# Nanobody replacements against an Enterobacterales DNA-binding protein

The target is a DNA-binding protein from Enterobacterales, possibly a single domain of it.

Target sequence: MAQGSTRSKVELFRKVFITHARQAGGSFVTVADRARIARHFLDYLKDNGIKLRQMDSLKVKYIEHYIAERKANNISHRTLQNEMSMLRAILAQAGKHKLADPDNARLSNRALGIADTSR

Starting nanobody, numbered sequentially along the chain: QVQLVESVGGLVQPGDSLRLSCAASGPNSYIHSMAWFRQVPGKEREFVSHINVYLITNYADSVEGRFTISRDSAKRTVYLQMNTLAPEDTAAYYCAAMPKATRRYYRTEVYDSWGQGTLVTVSS

Here is the predicted structure of the unmutated complex.
Amino acid sequence: MAQGSTRSKVELFRKVFITHARQAGGSFVTVADRARIARHFLDYLKDNGIKLRQMDSLKVKYIEHYIAERKANNISHRTLQNEMSMLRAILAQAGKHKLADPDNARLSNRALGIADTSR
Amino acid sequence: QVQLVESVGGLVQPGDSLRLSCAASGPNSYIHSMAWFRQVPGKEREFVSHINVYLITNYADSVEGRFTISRDSAKRTVYLQMNTLAPEDTAAYYCAAMPKATRRYYRTEVYDSWGQGTLVTVSS
């Protein structure tokens, strides 16, 4: 179902999320990369039927499984570390400081299993 | 690819219920979504139900309200509770799995792992 009011709020959320990606600072190349990463994450949510209407509805598990899927599809730890850095910048810009914390108990690189290992 | 093994189906009467299960085994392969399809001889496999890692479910119109899909991630198992069975539900039921999210969960092409199928017969 694509009911008008729900779809409108989801499209607004998409615009807001991408706006945060563009406004989180950095070089022109960094901003472009962050916007691309933001769109990829938003498309992932859509592919899963997750219809977010506001930033407070973004749950830790959405990011956890996003990263788990990308790991399982052979995206490198280095790439995923960069993408998480970009997502954290978006979250910080959106005021979601607990989610944006690199030492978050569930969203740190170590907790996500994308940290470099000593070997 | 994972190996998928369905439970034994059965012969039931109209109005009866039956529960199918499908367990994944094999190497540590990522399973994003699991689904059930069914096939009547001479016809193509038809979508029945789908469940993703977030436990969000989708159903074919013909079964919505009667069938319930559920998932136990720890056991890597999907279940299909089939209530109010009718003769038109008679088919071979197949479970399927895929490693990646897609809006096209109702299409057979997106699934990379399939069970052998189990027969459900609802007497007419």
């Amino acid at each position: 179902m694509a009911q008008g009011s729900t779809r409108s709020k989801v499209e607004l959320f998409r615009k807001v999320f991408i706006t945060h990606a563009r406004q989180a600072g950095g070089s022109f190349v960094t901003v472009a990369d962050r916007a691309r990463i933001a769109r990829h994450f938003l498309d992932y949510l859509k592919d899963n039927g997750i219809k977010l209407r506001q930033m407070d509805s973004l749950k830790v598990k959405y990011i956890e499984h996003y990263i788990a899927e990308r790991k399982a599809n052979n995206i490198s730890h280095r790439t995923l570390q960069n993408e998480m850095s970009m997502l954290r910048a978006i979250l910080a810009q959106a005021g979601k400081h607990k989610l944006a914390d690199p030492d978050n108990a569930r969203l740190s690189n170590r907790a996500l299993g994308i940290a470099d290992t000593s070997r | 690819q994972v190996q998928l093994v369905e439970s034994v189906g059965g012969l039931v009467q109209p109005g009866d219920s039956l529960r199918l299960s499908c367990a994944a085994s094999g190497p540590n392969s990522y399973i994003h979504s699991m689904a059930w399809f069914r096939q009547v001889p001479g016809k193509e496999r038809e979508f029945v139900s789908h469940i993703n890692v977030y436990l969000i479910t989708n159903y074919a119109d013909s079964v919505e309200g009667r069938f319930t899909i559920s998932r136990d991630s720890a056991k890597r198992t999907v279940y299909l509770q089939m209530n109010t069975l009718a003769p038109e539900d008679t088919a071979a039921y197949y479970c399927a799995a895929m490693p990646k999210a897609t809006r096209r969960y109702y299409r057979t092409e997106v699934y990379d792992s399939w069970g052998q199928g189990t027969l459900v017969t609802v007497s007419s």

Every structure and binding outcome described here is a computed estimate, not a measurement, and would need experiments to confirm it.

## The second loop beside His65 and Asn48

The first trial takes the starting nanobody as the parent sequence and makes the replacement Val53→Arg. Introduced into this binder, it is predicted to be a severe setback for binding. Val53 sits in the second binding loop (CDR2), where its small nonpolar side chain rests against the target's His65. With arginine the model finds no dependable placement for the nanobody, so there are no new contacts to read. A likely reason is that a long, charged side chain does not suit the space valine fills. The parent sequence stays as it was.

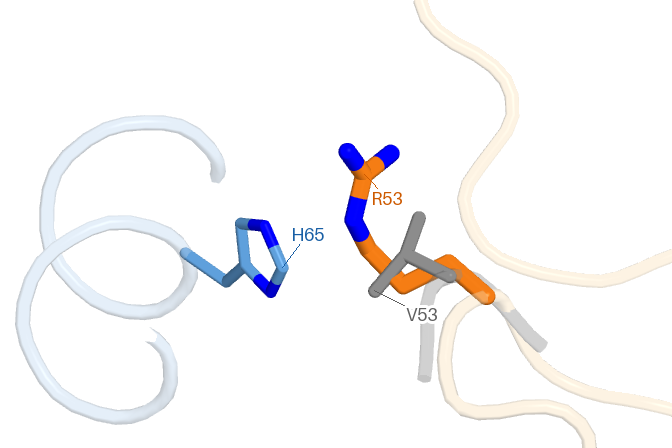
Val53→Arg beside the target's His65, with the old side chain in gray, the new one in orange and the target residue in blue. These views use one predicted model apiece and draw its polar contacts as dashes; the text follows the consensus of the predictions, so the two can differ.

The next trial, Asn52→Asp, changes the neighboring residue. All told, the variant is predicted to bind the target much more weakly. In the parent sequence, the side chain of Asn52 hydrogen-bonds to the backbone of the target's Asn48. Aspartate is almost the same size but negatively charged, and the modelled complex loses its definition. Since size barely changes, the added charge is the likelier cause. Asn52 is kept.

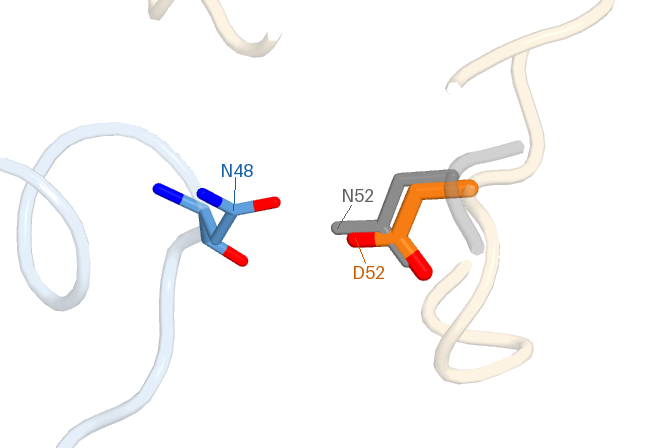
Asn52→Asp near the target's Asn48.

## The third and first loops around Glu69

Lys100→Arg moves to the third loop (CDR3). With this replacement, the binder is expected to bind more tightly. Lys100 lies against the target's Glu69, and Arg100 does the same. Both are positively charged and so suit an acidic neighbor; arginine's broader head group may suit it better, though the contact at this position looks unchanged. Elsewhere, the binder's His32 now also packs against the target's Tyr44. Arg100 is carried forward in the new parent sequence.

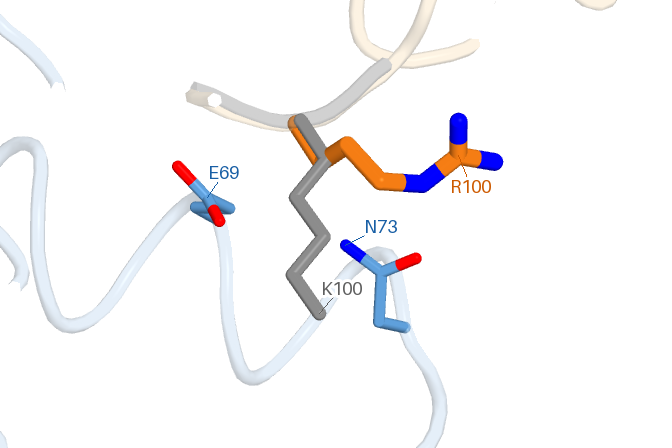
Lys100→Arg near the target's Glu69 and Asn73.

In the first loop (CDR1), the trial is Tyr30→Phe, which removes only a hydroxyl group. Introduced into this binder, it is a predicted setback for binding. The ring still lies against the target's Ala68, Glu69 and Ala72, just as tyrosine's does. The losses are elsewhere: His32 gives up its packing on Tyr44 and its hydrogen bond to Glu69, and the binder's Arg103 loses its salt bridge with the target's Asp47. The contacts do not show how a missing hydroxyl leads to these changes. Tyr30 stays.

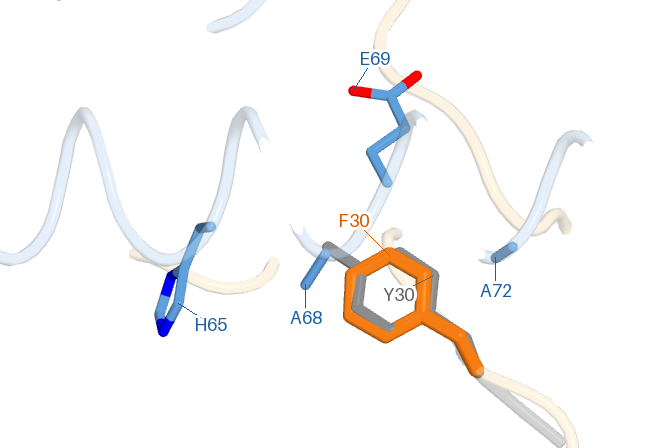
Tyr30→Phe near the target's His65, Ala68, Glu69 and Ala72.

## Position 53 against His65

Val53→Gln returns to the second loop with a side chain that is longer than valine and polar, but uncharged. All told, this variant is predicted to bind the target far more weakly. Valine's contact with His65 cannot be traced in the new model, which has no reliable arrangement. Taking away arginine's charge is therefore not enough to make a long side chain acceptable here. Val53 remains.

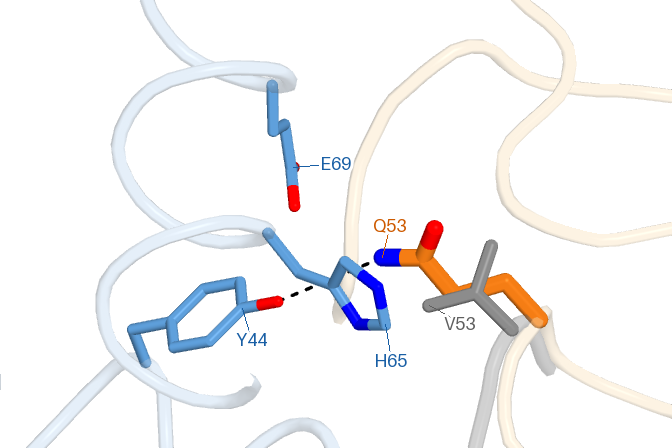
Val53→Gln near the target's Tyr44, His65 and Glu69.

Val53→Leu keeps the nonpolar character and adds a little length. With it, the binder is expected to bind far less tightly. Once more the predicted complex is too uncertain to show what leucine touches. Leucine is as greasy as valine, so the trouble probably lies in its size or shape. The parent sequence is unchanged.

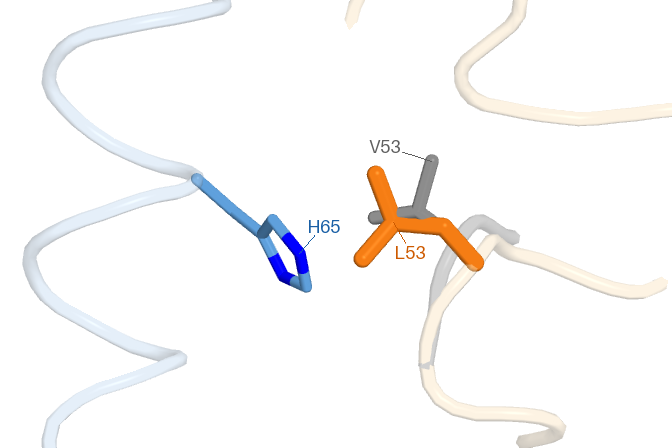
Val53→Leu beside the target's His65.

Val53→Asn offers a side chain close to valine in size, but polar. Introduced into this binder, it is a large predicted setback for binding. The model again fails to settle on a pose, and the packing on His65 cannot be confirmed. Here polarity is the plainer suspect, because the change in bulk is small. Val53 is retained.

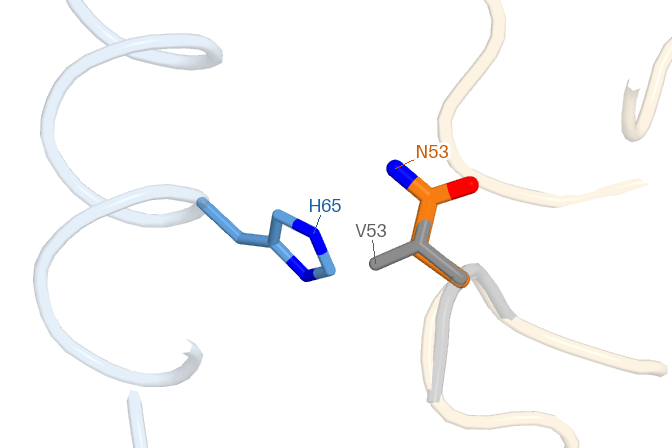
Val53→Asn beside the target's His65.

Val53→Ser is both smaller and polar. All told, the variant is predicted to bind the target much more weakly. This time the contacts can be read: Ser53 makes only a marginal contact with His65, probably because it is too small to fill valine's place. His32 also loses its packing on Tyr44 and its hydrogen bond to Glu69. The parent sequence keeps Val53.

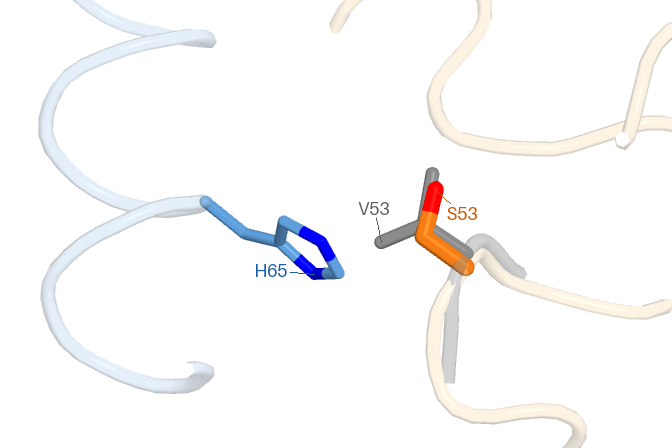
Val53→Ser beside the target's His65.

## Positions 30 and 54, two tyrosines at the surface

Tyr30→Pro replaces an aromatic side chain with a small, rigid one. With proline, the binder is expected to bind far less tightly. Of tyrosine's three packing partners, only Ala72 is still covered; Ala68 and Glu69 are not. His32 loses its hydrogen bond to Glu69, and the backbone of the binder's Pro99 loses one to the target's Asn73. The missing ring is a likely cause of the lost coverage. Tyr30 stays.

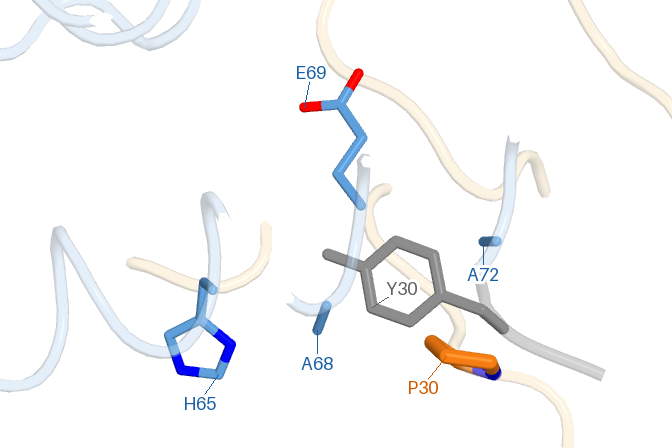
Tyr30→Pro near the target's His65, Ala68, Glu69 and Ala72.

Tyr54→Arg changes the second loop's most connected residue. Introduced into this binder, it is predicted to be a severe setback for binding. Tyr54 packs against the target's Tyr44, Asn48, Ile50, Lys61, Tyr62 and His65, and its side chain hydrogen-bonds to Tyr44 and to the backbone of Tyr62. With arginine there is no trustworthy pose. The loss of the aromatic ring, which makes such broad contact, is a reasonable explanation. Tyr54 is kept.

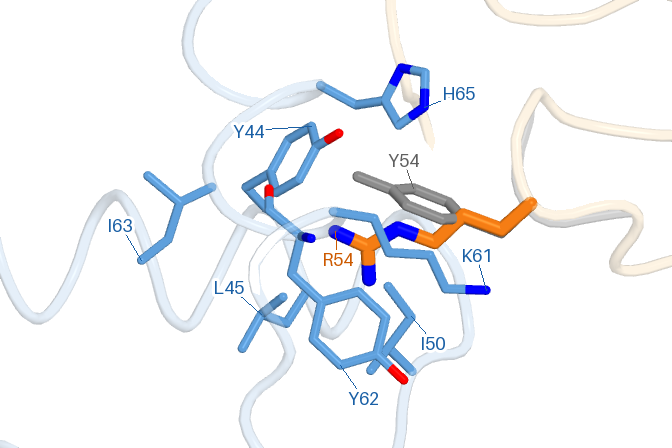
Tyr54→Arg, laid onto the earlier design's pose, near the target's Tyr44, Leu45, Ile50, Lys61, Tyr62, Ile63 and His65.

Tyr30→Lys puts a flexible, positively charged chain in the first loop. All told, the variant is predicted to bind the target more weakly. Lys30 gains a side-chain hydrogen bond to the backbone of Ala72 but gives up tyrosine's packing on Ala68, Glu69 and Ala72. The hydrogen bonds from His32 to Glu69 and from the Pro99 backbone to Asn73 go as well. One new polar contact apparently does not make up for the lost aromatic surface. The parent sequence does not change.

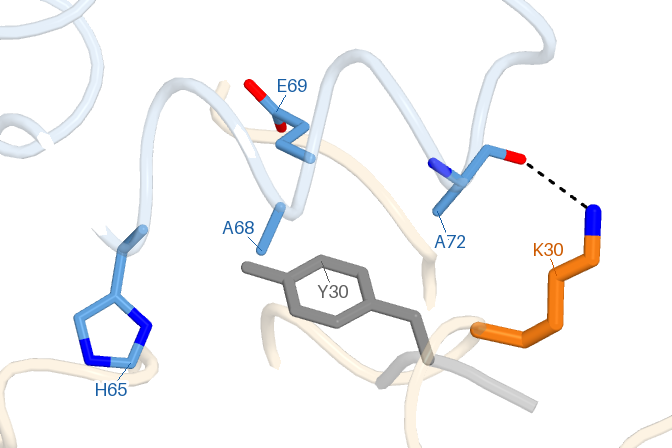
Tyr30→Lys near the target's His65, Ala68, Glu69 and Ala72.

## The second and third loops changed together

Ile56→Leu/Arg100→Glu pairs a subtle change in the second loop with a reversal of charge in the third. With both, the binder is expected to bind far less tightly. Ile56 had only light contact with the target's Asn48, Gly49 and Ile50, while Arg100 packed against Glu69. No firm pose remains for either new residue. Glutamate facing the acidic Glu69 is an obvious suspect, but the pair was not separated, so the blame cannot be assigned. Both replacements are dropped.

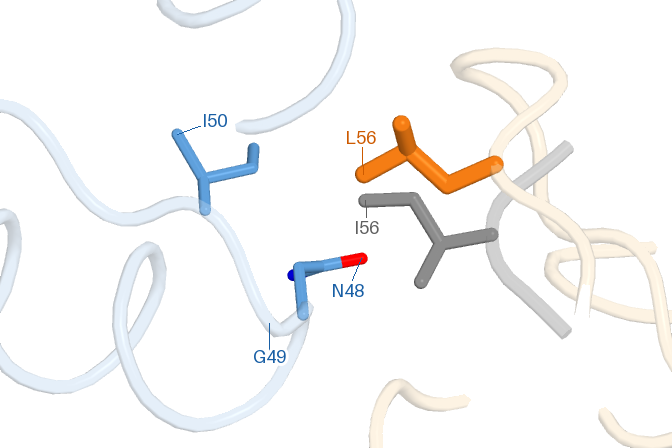
Ile56→Leu near the target's Asn48, Gly49 and Ile50.

Tyr54→Phe/Pro99→Val also spans the two loops. Introduced into this binder, the pair is a predicted improvement for binding. Phe54 loses tyrosine's hydrogen bonds to Tyr44 and the Tyr62 backbone, yet still packs against all six target residues. Val99 touches Glu69 and Asn73 only lightly, without Pro99's backbone hydrogen bond to Asn73. The aromatic packing may matter more here than the hydroxyl, but the two effects cannot be told apart. Phe54 and Val99 join Arg100 in the parent sequence.

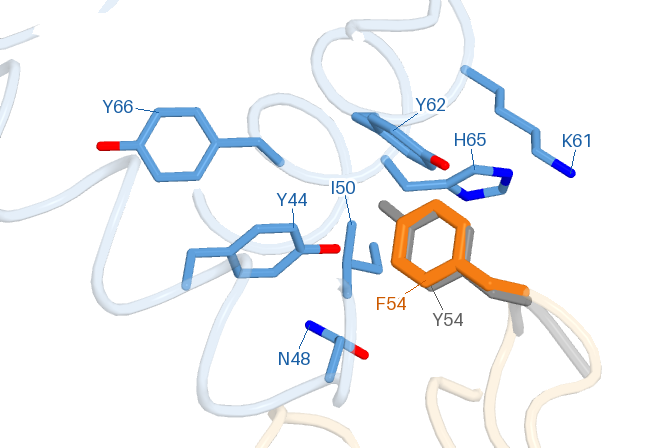
Tyr54→Phe near the target's Tyr44, Asn48, Ile50, Lys61, Tyr62, His65 and Tyr66.

Glu109→Asp, also in the third loop, shortens an acidic side chain while keeping its charge. All told, the variant is predicted to bind the target no differently. Neither residue has a lasting contact with the target, which fits the outcome. Glu109 is left in place.

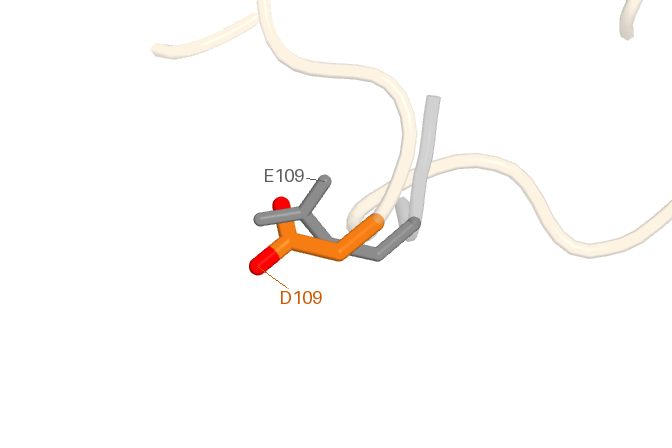
Glu109→Asp, with no target residue close enough to be drawn.

## The first loop between Asn48 and Ala72

Tyr30→Arg tests another long, positively charged side chain. With it, the binder is expected to bind less tightly. Arg30 hydrogen-bonds to His65 and packs on Ala68, but the packing on Glu69 and Ala72 disappears, along with His32's hydrogen bond to Glu69. As with lysine, the new polar contact does not seem to repay the loss of the ring. Tyr30 stays.

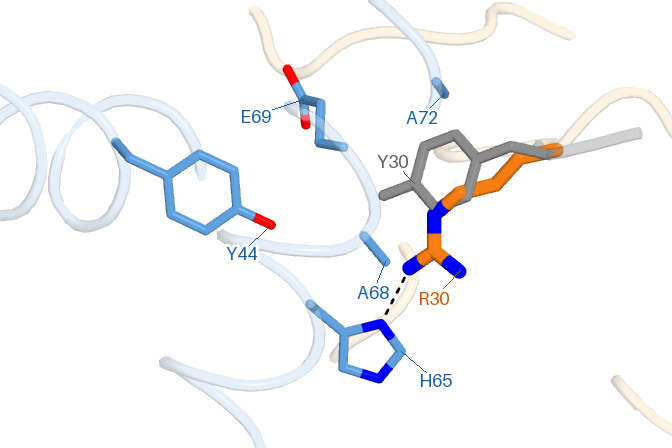
Tyr30→Arg near the target's Tyr44, His65, Ala68, Glu69 and Ala72.

His32→Ser swaps a ring for a small hydroxyl side chain. Introduced into this binder, it is a predicted improvement for binding. His32 hydrogen-bonded to both Asn48 and Glu69; Ser32 keeps only the bond to Glu69. Asn52 loses a hydrogen bond to Asn48, though one to that residue's backbone remains, and the binder's Ala101 no longer packs on Tyr44. In return, Val99 packs on Ala72 and Arg100 hydrogen-bonds to Asn73. The smaller side chain may let the third loop settle more closely. Ser32 is carried forward.

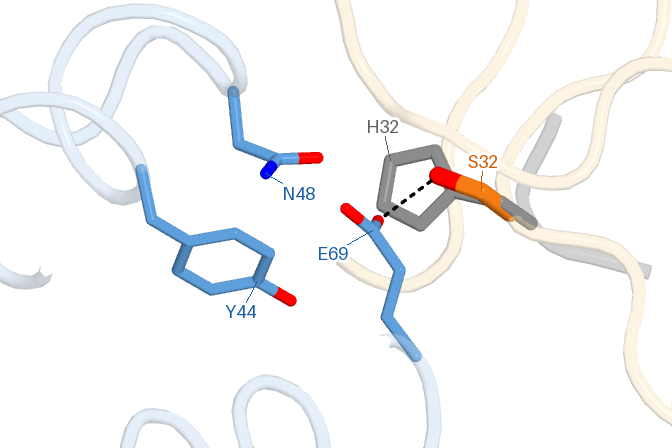
His32→Ser near the target's Tyr44, Asn48 and Glu69.

## The resulting interface

The overall best is the last parent sequence, which carries Lys100→Arg, Tyr54→Phe/Pro99→Val and His32→Ser. It is predicted to bind far more strongly than the starting nanobody.

Final sequence: QVQLVESVGGLVQPGDSLRLSCAASGPNSYISSMAWFRQVPGKEREFVSHINVFLITNYADSVEGRFTISRDSAKRTVYLQMNTLAPEDTAAYYCAAMVRATRRYYRTEVYDSWGQGTLVTVSS

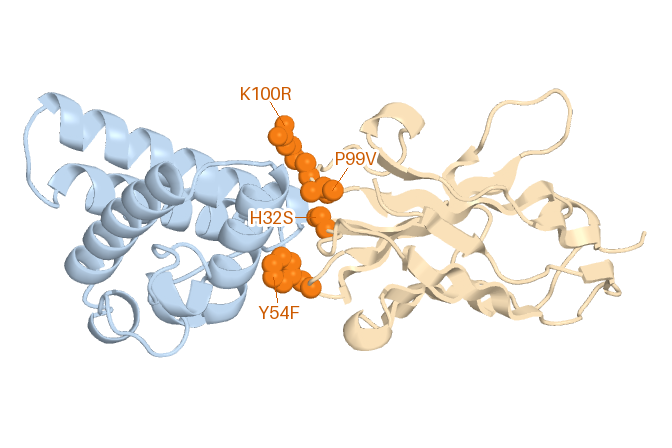
The whole final complex, with the target in pale blue, the binder in pale orange and the side chains that differ from the start shown as orange spheres.

## What this target wants from a binder

The predictions favor a nonpolar and aromatic core with a few well-placed polar contacts around it. At position 54, they favor a broad aromatic ring over the target's Tyr44, Ile50, Tyr62 and His65. Phenylalanine serves in the best design, although it arrived together with Val99; arginine is to be avoided. At position 53 they favor valine against His65, since longer, smaller and polar substitutes all fare much worse.

Position 30 favors tyrosine over Ala68, Glu69 and Ala72. Even phenylalanine is predicted to be weaker, so the ring alone is not enough, and neither lysine nor arginine compensates for it. Position 52 favors neutral asparagine at the Asn48 backbone over aspartate.

Around Glu69, arginine is favored over lysine at position 100, and serine over histidine at position 32. Glutamate at position 100 looks unwise, though it was tried only alongside Ile56→Leu. Position 109, away from the target, offers little to gain from the one change tried there.